Researcher: The target is a DUF1048 domain-containing protein from Lactococcus.

Target sequence: MAEHRNIVDRMIGLEEKREFHEFENRAQKLGENYYEDYKELKKYIWHSGVTKWADFKFIFGQVLDLLEEAKIQDKELTDLIGPDVATFIDEMMDDNSWGKKQKNKLNKELKNGFR

Starting binder sequence: SPPLREGALTNAELLRTSEPEVVAALRRHIAAHRRDLRAAPAGDEEAREAVKYYRATLILARRRFPGNPEVRRLVDEAAAL

Predicted complex (target, then binder):
């Protein structure tokens, strides 16, 4: 019994479960080799510390778009984005960049108001 | 996901588009990115999602053209927004 089924069963909402199954269906249509790539990427993303479904949905969509394009071009994912796939995924998952910009913006506004 | 603004490239299009055309598209992405940020009220979730897609495109472009200094500059400019 796959552990992925247990994670889906623990998801809060029916829409999130439906969206997860839609991603799985897209991935399965890629064929065996690309589906194996998707499974490794999914495992990496699940262990990454991302907690919001919106962030998972964004990343899964990006991964599938890239794998679908790799299939269309008859190439490996690493042919398209280079060999360090994990760093690419990490950059896509940077969930603090917007928060850092809001913090910097607040600090800049208060500094200017000092004058 | 929110639709990209006019002139924006999807990841699939970016992977198929010539280097000069990608650079031109990135300049348009940054202009649209700034416009969306200026127009959006604080906490606007749709604007926040749109920003993620602009950044994703720029991160991918940096990977496709790692030696292009204009791509690097545009990615750095977008990250500062």
């Amino acid at each position: 019994m796959a552990e992925h089924r247990n994670i889906v069963d623990r998801m809060i909402g029916l829409e999130e479960k439906r969206e997860f199954h839609e991603f799985e269906n897209r991935a399965q249509k890629l064929g065996e080799n690309y589906y194996e790539d998707y499974k490794e990427l999914k495992k990496y993303i699940w262990h990454s510390g991302v907690t919001k479904w919106a962030d998972f949905k964004f990343i899964f969509g990006q991964v599938l778009d890239l794998l679908e394009e790799a299939k269309i071009q008859d190439k490996e994912l690493t042919d398209l984005i280079g060999p360090d796939v994990a760093t690419f995924i990490d950059e896509m998952m940077d969930d603090n960049s917007w928060g850092k910009k809001q913090k910097n913006k607040l600090n800049k506004e208060l500094k200017n108001g000092f004058r | 996901s929110p639709p990209l603004r006019e002139g924006a490239l999807t990841n699939a299009e970016l992977l198929r588009t010539s280097e000069p055309e990608v650079v031109a598209a990135l300049r348009r992405h940054i202009a649209a990115h700034r416009r969306d940020l200026r127009a959006a009220p604080a906490g606007d979730e749709e604007a926040r999602e749109a920003v993620k897609y602009y950044r994703a495109t720029l991160i991918l472009a940096r990977r496709r053209f790692p030696g292009n200094p204009e791509v690097r500059r545009l990615v750095d400019e977008a990250a500062a927004l």

Modeller: All structures and binding effects here are computed predictions, not experimental measurements.

Researcher: Does p.Leu60Tyr, in the binder's helix 3, leave affinity intact? The starting design has no reliable placement on the target, so Leu60's contacts are unknown.

Modeller: No, predicted affinity drops. The variant's placement is also uncertain, so contacts cannot explain why. The start remains our reference, the best design so far, on which each variant is built.

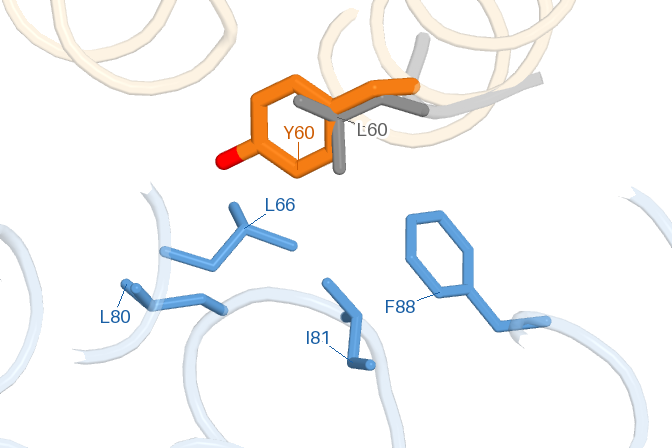
The p.Leu60Tyr site, with the old side chain gray, the new one orange, and target Leu66, Leu80, Ile81 and Phe88 blue. Here and below, any dashes link polar atoms that lie close in one sampled model; only those that persist from model to model count as bonds in the text.

Researcher: What's the likely effect of p.Arg64His, in the same helix? Arg64's partners are equally uncertain.

Modeller: Likely a large gain in binding, and this becomes the reference. The binder now docks convincingly, with His64 lying against target Leu80 and hydrogen-bonding to its backbone. The long, charged arginine probably fits poorly beside that leucine.

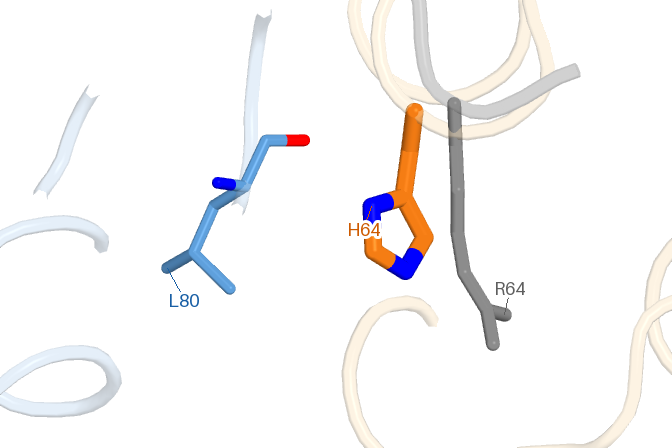
Mutation p.Arg64His beside target Leu80.

Researcher: Next door, Arg63 rests on target Ile81, Thr87 and Phe88 and forms a salt bridge with Glu91. Would p.Arg63His hurt binding?

Modeller: No, it's predicted to help, and it carries forward. His63 keeps Ile81 and Phe88 and hydrogen-bonds to Glu91, although binder Asn11 loses a hydrogen bond to target Asp65. A compact polar ring may suit this boundary between hydrophobic and acidic residues.

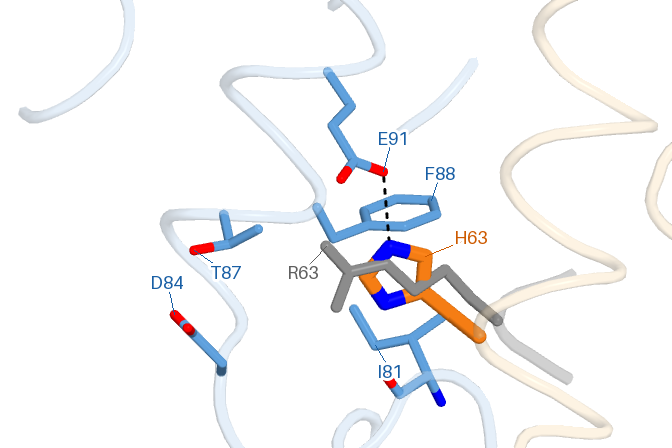
Mutation p.Arg63His with target Ile81, Asp84, Thr87, Phe88 and Glu91.

Researcher: Does p.His64Arg leave affinity intact, given that His64 contacts target Leu80 and bonds to its backbone?

Modeller: No, predicted affinity falls sharply. Arginine loses the hydrogen bond and only grazes Leu80, again suggesting that it cannot settle here.

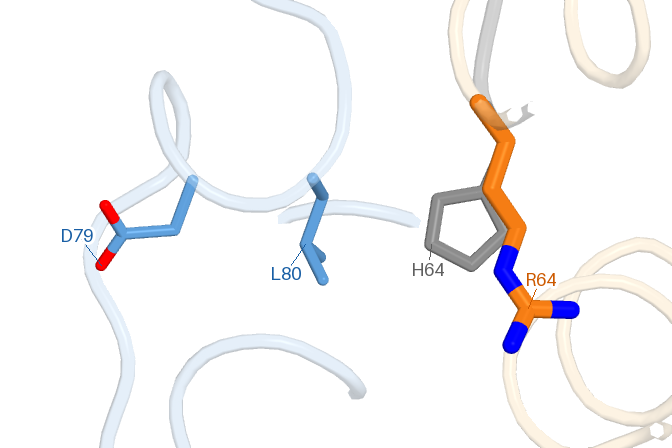
Mutation p.His64Arg with target Asp79 and Leu80.

Researcher: What should we expect from p.Ile59His + p.Leu81Glu? Ile59, in helix 3, contacts target Phe88, Glu91 and Met92, while the binder's terminal Leu81 brushes target Lys101.

Modeller: A predicted loss in binding. His59 retains only Glu91, Glu81 has no lasting contact, and binder Ala56 loses target Phe58 and Met92. Reduced hydrophobic packing at 59 is a plausible cause, but the two mutations aren't separated.

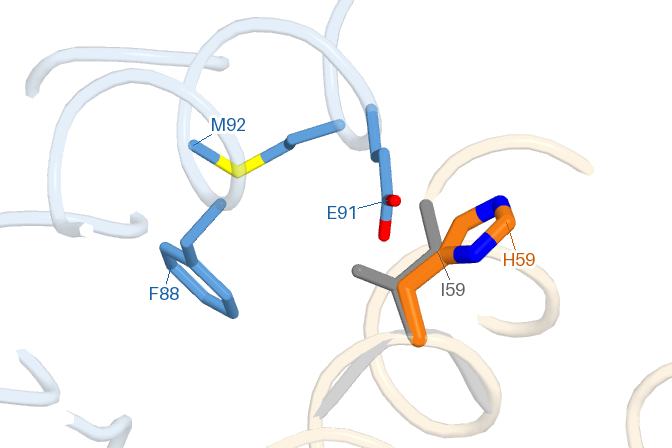
Mutation p.Ile59His with target Phe88, Glu91 and Met92.

Researcher: In helix 1, Leu15 nestles against target Glu69 and Leu80, and its backbone hydrogen-bonds to Gln73. Would p.Leu15Phe hurt how the binder sticks?

Modeller: Yes, it's predicted to hurt. Phenylalanine additionally reaches target Leu66, but the Gln73 bond disappears and binder Arg16 stops packing against Glu69. The larger ring may push the helix out of position.

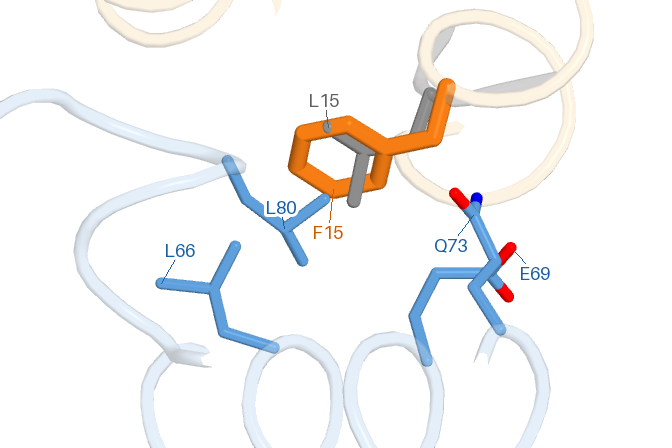
Mutation p.Leu15Phe with target Leu66, Glu69, Gln73 and Leu80.

Researcher: Does affinity survive p.His64Ala, which removes the ring that bonds to target Leu80?

Modeller: Yes, predicted affinity is about the same, and the reference keeps histidine. Alanine hardly reaches Leu80, while binder His63 gains contact with target Thr87. The hydrogen bond seems dispensable, so the earlier gain may owe more to removing arginine.

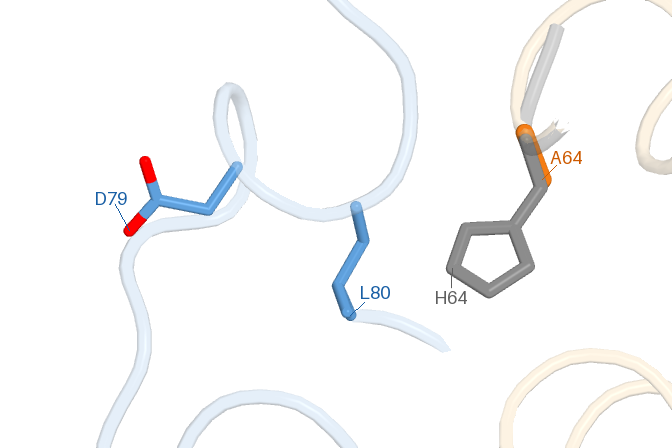
Mutation p.His64Ala with target Asp79 and Leu80.

Researcher: What's the likely effect of p.Pro41Arg + p.Leu60Val? Pro41, in helix 2, has no persistent target contact, and Leu60 sits against target Leu66 and Phe88.

Modeller: A predicted gain in binding, so both join the reference. Arg41 finds no stable partner, and Val60 keeps the same neighbours. Binder Lys52 loses a salt bridge to target Asp55, and binder Ala56 loses target Phe58. These contacts don't explain the gain, and neither mutation can take the credit alone.

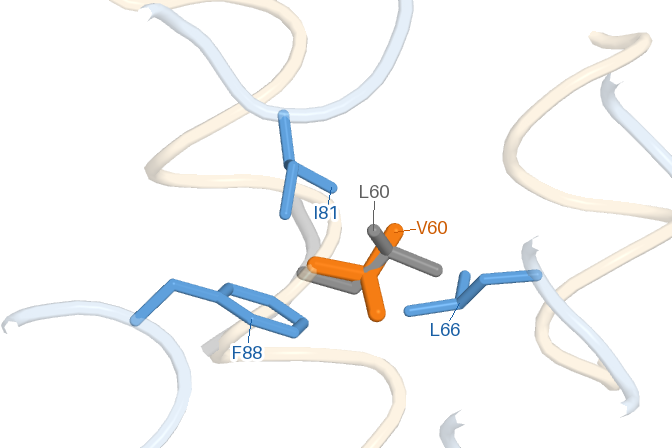
Mutation p.Leu60Val with target Leu66, Ile81 and Phe88.

Researcher: Ala79, in helix 4, makes no regular contact with the target. Does p.Ala79Leu preserve affinity?

Modeller: Yes, modelled affinity holds, and the reference stays. Leu79 skims target Asp95, binder Leu37 and Val51 meet target Trp98, and binder Lys52 hydrogen-bonds to target Asn96. These extra contacts may be too peripheral to matter.

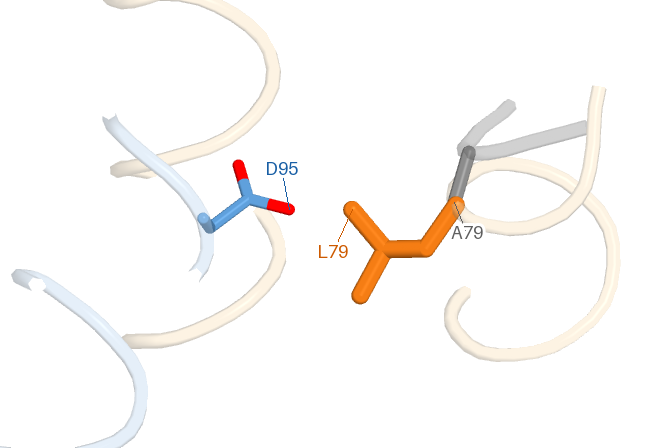
Mutation p.Ala79Leu near target Asp95.

Researcher: Asn11, in helix 1, hydrogen-bonds to target Gln62. Would p.Asn11Leu weaken binding?

Modeller: No, the prediction shows no real effect. Leucine leans on target Gln62 and Leu66, so nonpolar contact may offset the missing hydrogen bond.

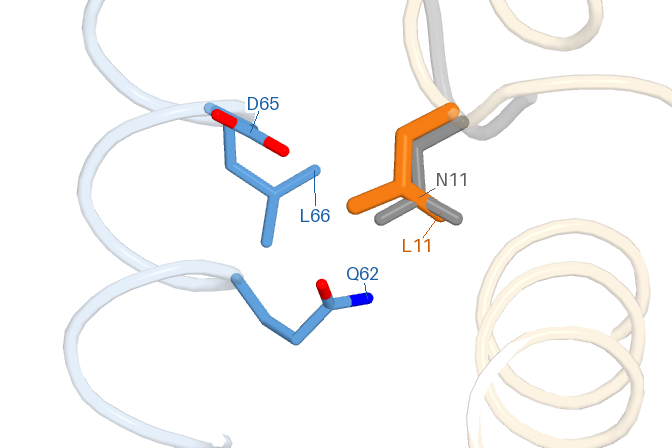
Mutation p.Asn11Leu with target Gln62, Asp65 and Leu66.

Researcher: In that helix, Arg16 lies along target Glu69 and forms a salt bridge with it. What is p.Arg16Asn likely to do?

Modeller: Little to predicted binding. Asparagine hydrogen-bonds to Glu69 instead, suggesting that a neutral polar partner can replace the positive charge.

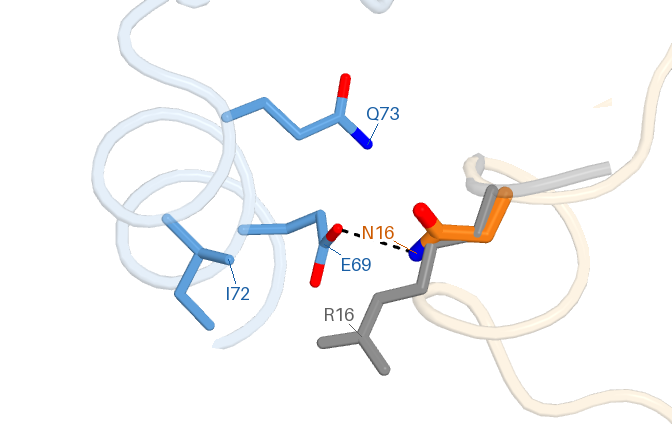
Mutation p.Arg16Asn with target Glu69, Ile72 and Gln73.

Researcher: Lys52, in helix 3, touches target Phe58. Does p.Lys52Asn leave affinity intact?

Modeller: Yes, computed affinity is intact. Asparagine also meets Phe58, so this contact apparently needs neither lysine's length nor its charge.

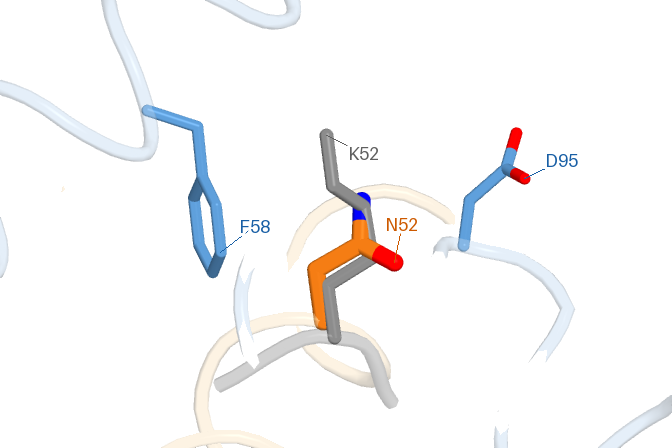
Mutation p.Lys52Asn with target Phe58 and Asp95.

Researcher: Returning to Asn11 and its hydrogen bond with target Gln62, would p.Asn11His hurt?

Modeller: No, binding is expected to stay much the same. Histidine keeps the bond and adds packing against target Gln62 and Leu66. As with leucine, the position appears tolerant, with little reward for extra contact.

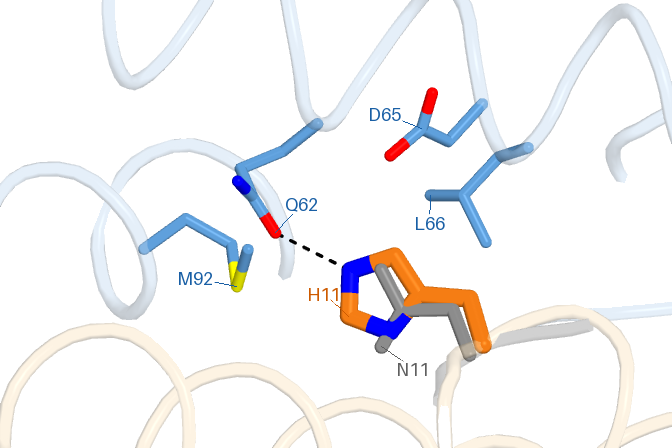
Mutation p.Asn11His with target Gln62, Asp65, Leu66 and Met92.

Researcher: Tyr53, in helix 3, rests against target Phe58. What's the likely effect of p.Tyr53Arg?

Modeller: Likely no real change. Arginine only brushes Phe58, but binder Ala56 now contacts that ring, which may compensate.

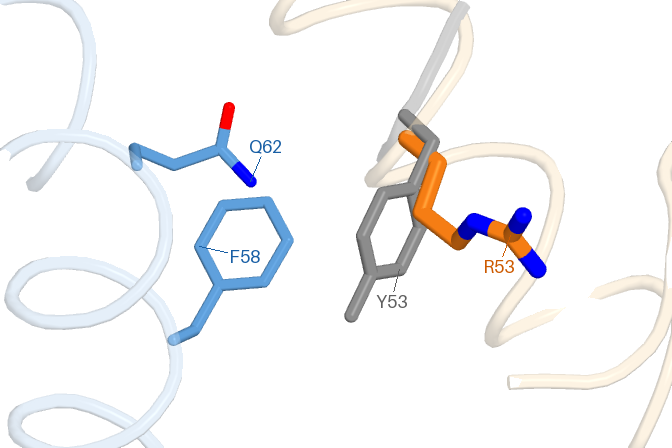
Mutation p.Tyr53Arg with target Phe58 and Gln62.

Researcher: Earlier in that helix, Arg48 has no consistent target partner. Does affinity hold with p.Arg48Gln?

Modeller: Yes, it's predicted to hold. Glutamine has no such partner either, so the position probably contributes little to the interface.

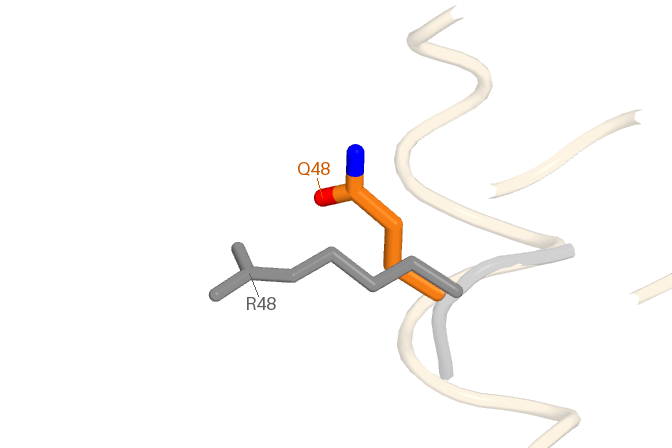
Mutation p.Arg48Gln, with no target residue near enough to draw.

Researcher: Would p.Leu15Asn hurt? It replaces the leucine that contacts target Glu69 and Leu80 and bonds through its backbone to Gln73.

Modeller: Yes, it's predicted to hurt badly. All those contacts persist, and binder Ala56 even gains target Gln62, so the contacts alone don't explain it. Perhaps burying a polar amide against Leu80 is costly. Together with phenylalanine, this suggests that both hydrophobicity and size matter here.

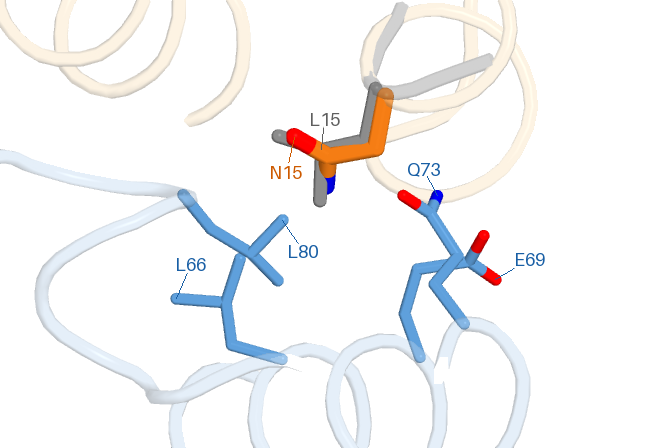
Mutation p.Leu15Asn with target Leu66, Glu69, Gln73 and Leu80.

Researcher: What should p.Arg16Lys + p.His64Leu do? Arg16 pairs with target Glu69, and His64 touches target Leu80 and bonds to its backbone.

Modeller: A large loss in binding is predicted. Both new residues touch the same partners, but the salt bridge and hydrogen bond vanish. New links from binder Lys52, Ala56 and His63 to target Asp55, Phe58 and the Ile81 backbone, respectively, don't compensate. Each lost interaction seems dispensable alone, so losing both may matter, or branched leucine may fit poorly at 64. Neither mutation is isolated.

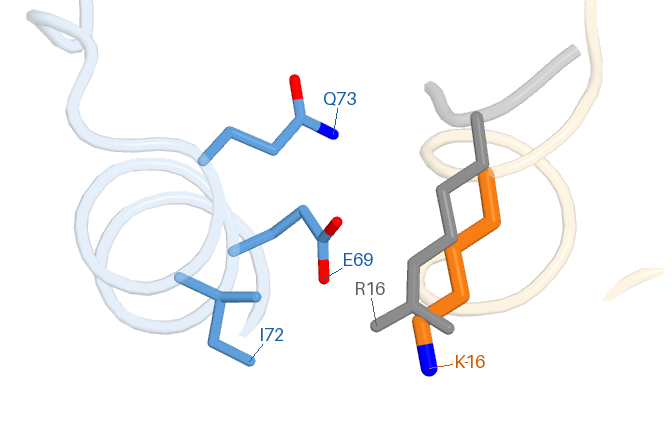
Mutation p.Arg16Lys with target Glu69, Ile72 and Gln73.

Researcher: In helix 3, Thr57 lacks a lasting target contact, while Val60 meets target Leu66 and Phe88. Does p.Thr57Ile + p.Val60Leu leave affinity intact?

Modeller: Yes, predicted affinity is similar. Ile57 stays out of regular contact, Leu60 keeps both partners, and binder Asn11 gains target Asp65 and Leu66. Either aliphatic residue seems acceptable at 60, though the accompanying mutation prevents a clean comparison.

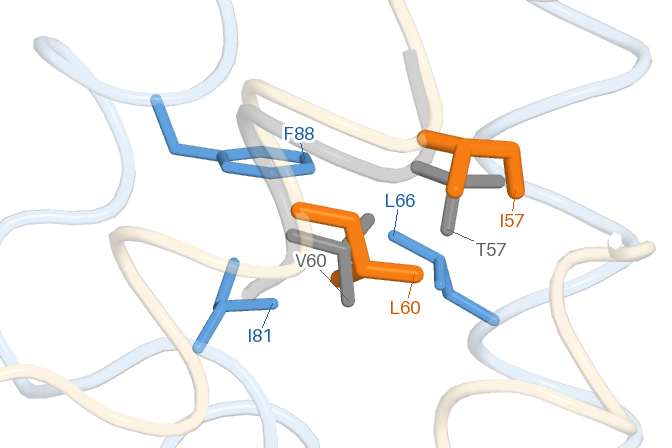
Mutations p.Thr57Ile + p.Val60Leu with target Leu66, Ile81 and Phe88.

Researcher: What's the likely effect of p.Glu46Arg + p.Tyr53Asp, also in helix 3? Glu46 has no stable target partner, and Tyr53 touches target Phe58.

Modeller: No real change in predicted binding. Arg46 remains unengaged, Asp53 trades Phe58 for a hydrogen bond to target Gln62, and binder Ala56 also meets Gln62. As with arginine at 53, the aromatic contact appears replaceable.

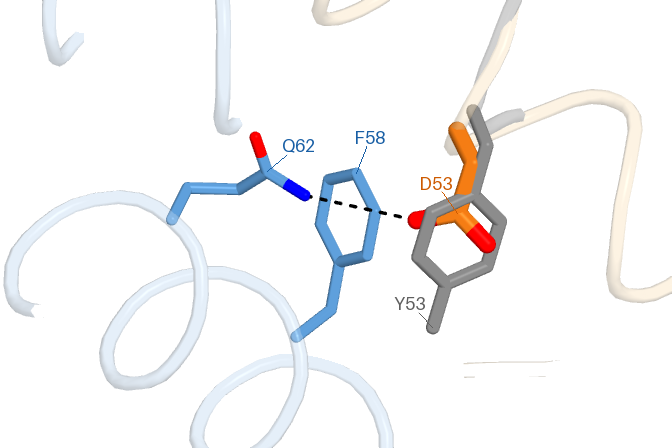
Mutation p.Tyr53Asp with target Phe58 and Gln62.

Researcher: Which design ranks best overall?

Modeller: The reference carrying p.Pro41Arg + p.Leu60Val + p.Arg63His + p.Arg64His. Its predicted binding is far better than the start's, and its interface is modelled with confidence.

Final binder sequence: SPPLREGALTNAELLRTSEPEVVAALRRHIAAHRRDLRAARAGDEEAREAVKYYRATLIVARHHFPGNPEVRRLVDEAAAL

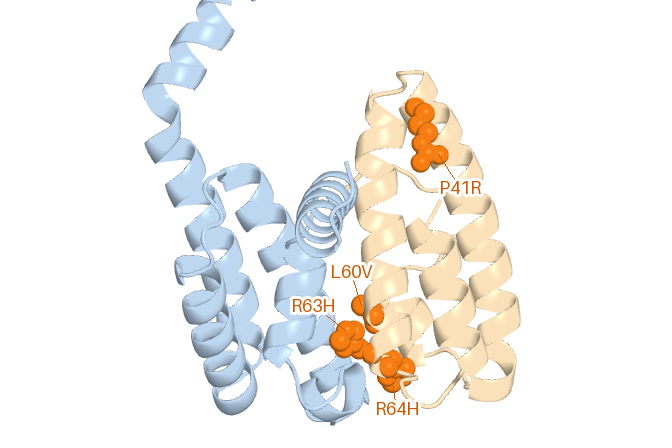
The whole final complex, with the target pale blue, the binder pale orange and side chains that differ from the start as orange spheres.

Researcher: What does this target want from a binder?

Modeller: The predictions favor moderately sized aliphatic side chains against its hydrophobic surface: binder Leu15 on target Leu80, binder Ile59 on target Phe88 and Met92, and valine or leucine at 60 on target Leu66 and Phe88. They prefer histidine to arginine at 63, where it joins binder Arg62 in engaging target Glu91, and favor histidine or alanine at 64 beside target Leu80. Binder positions 11, 16, 52 and 53 contact the target but accept other chemistry.

They disfavor arginine at 64 and asparagine or phenylalanine at 15. The warnings are less certain for tyrosine at 60, which lacks a reliable structure, and for histidine at 59 and leucine at 64, each seen only alongside another mutation.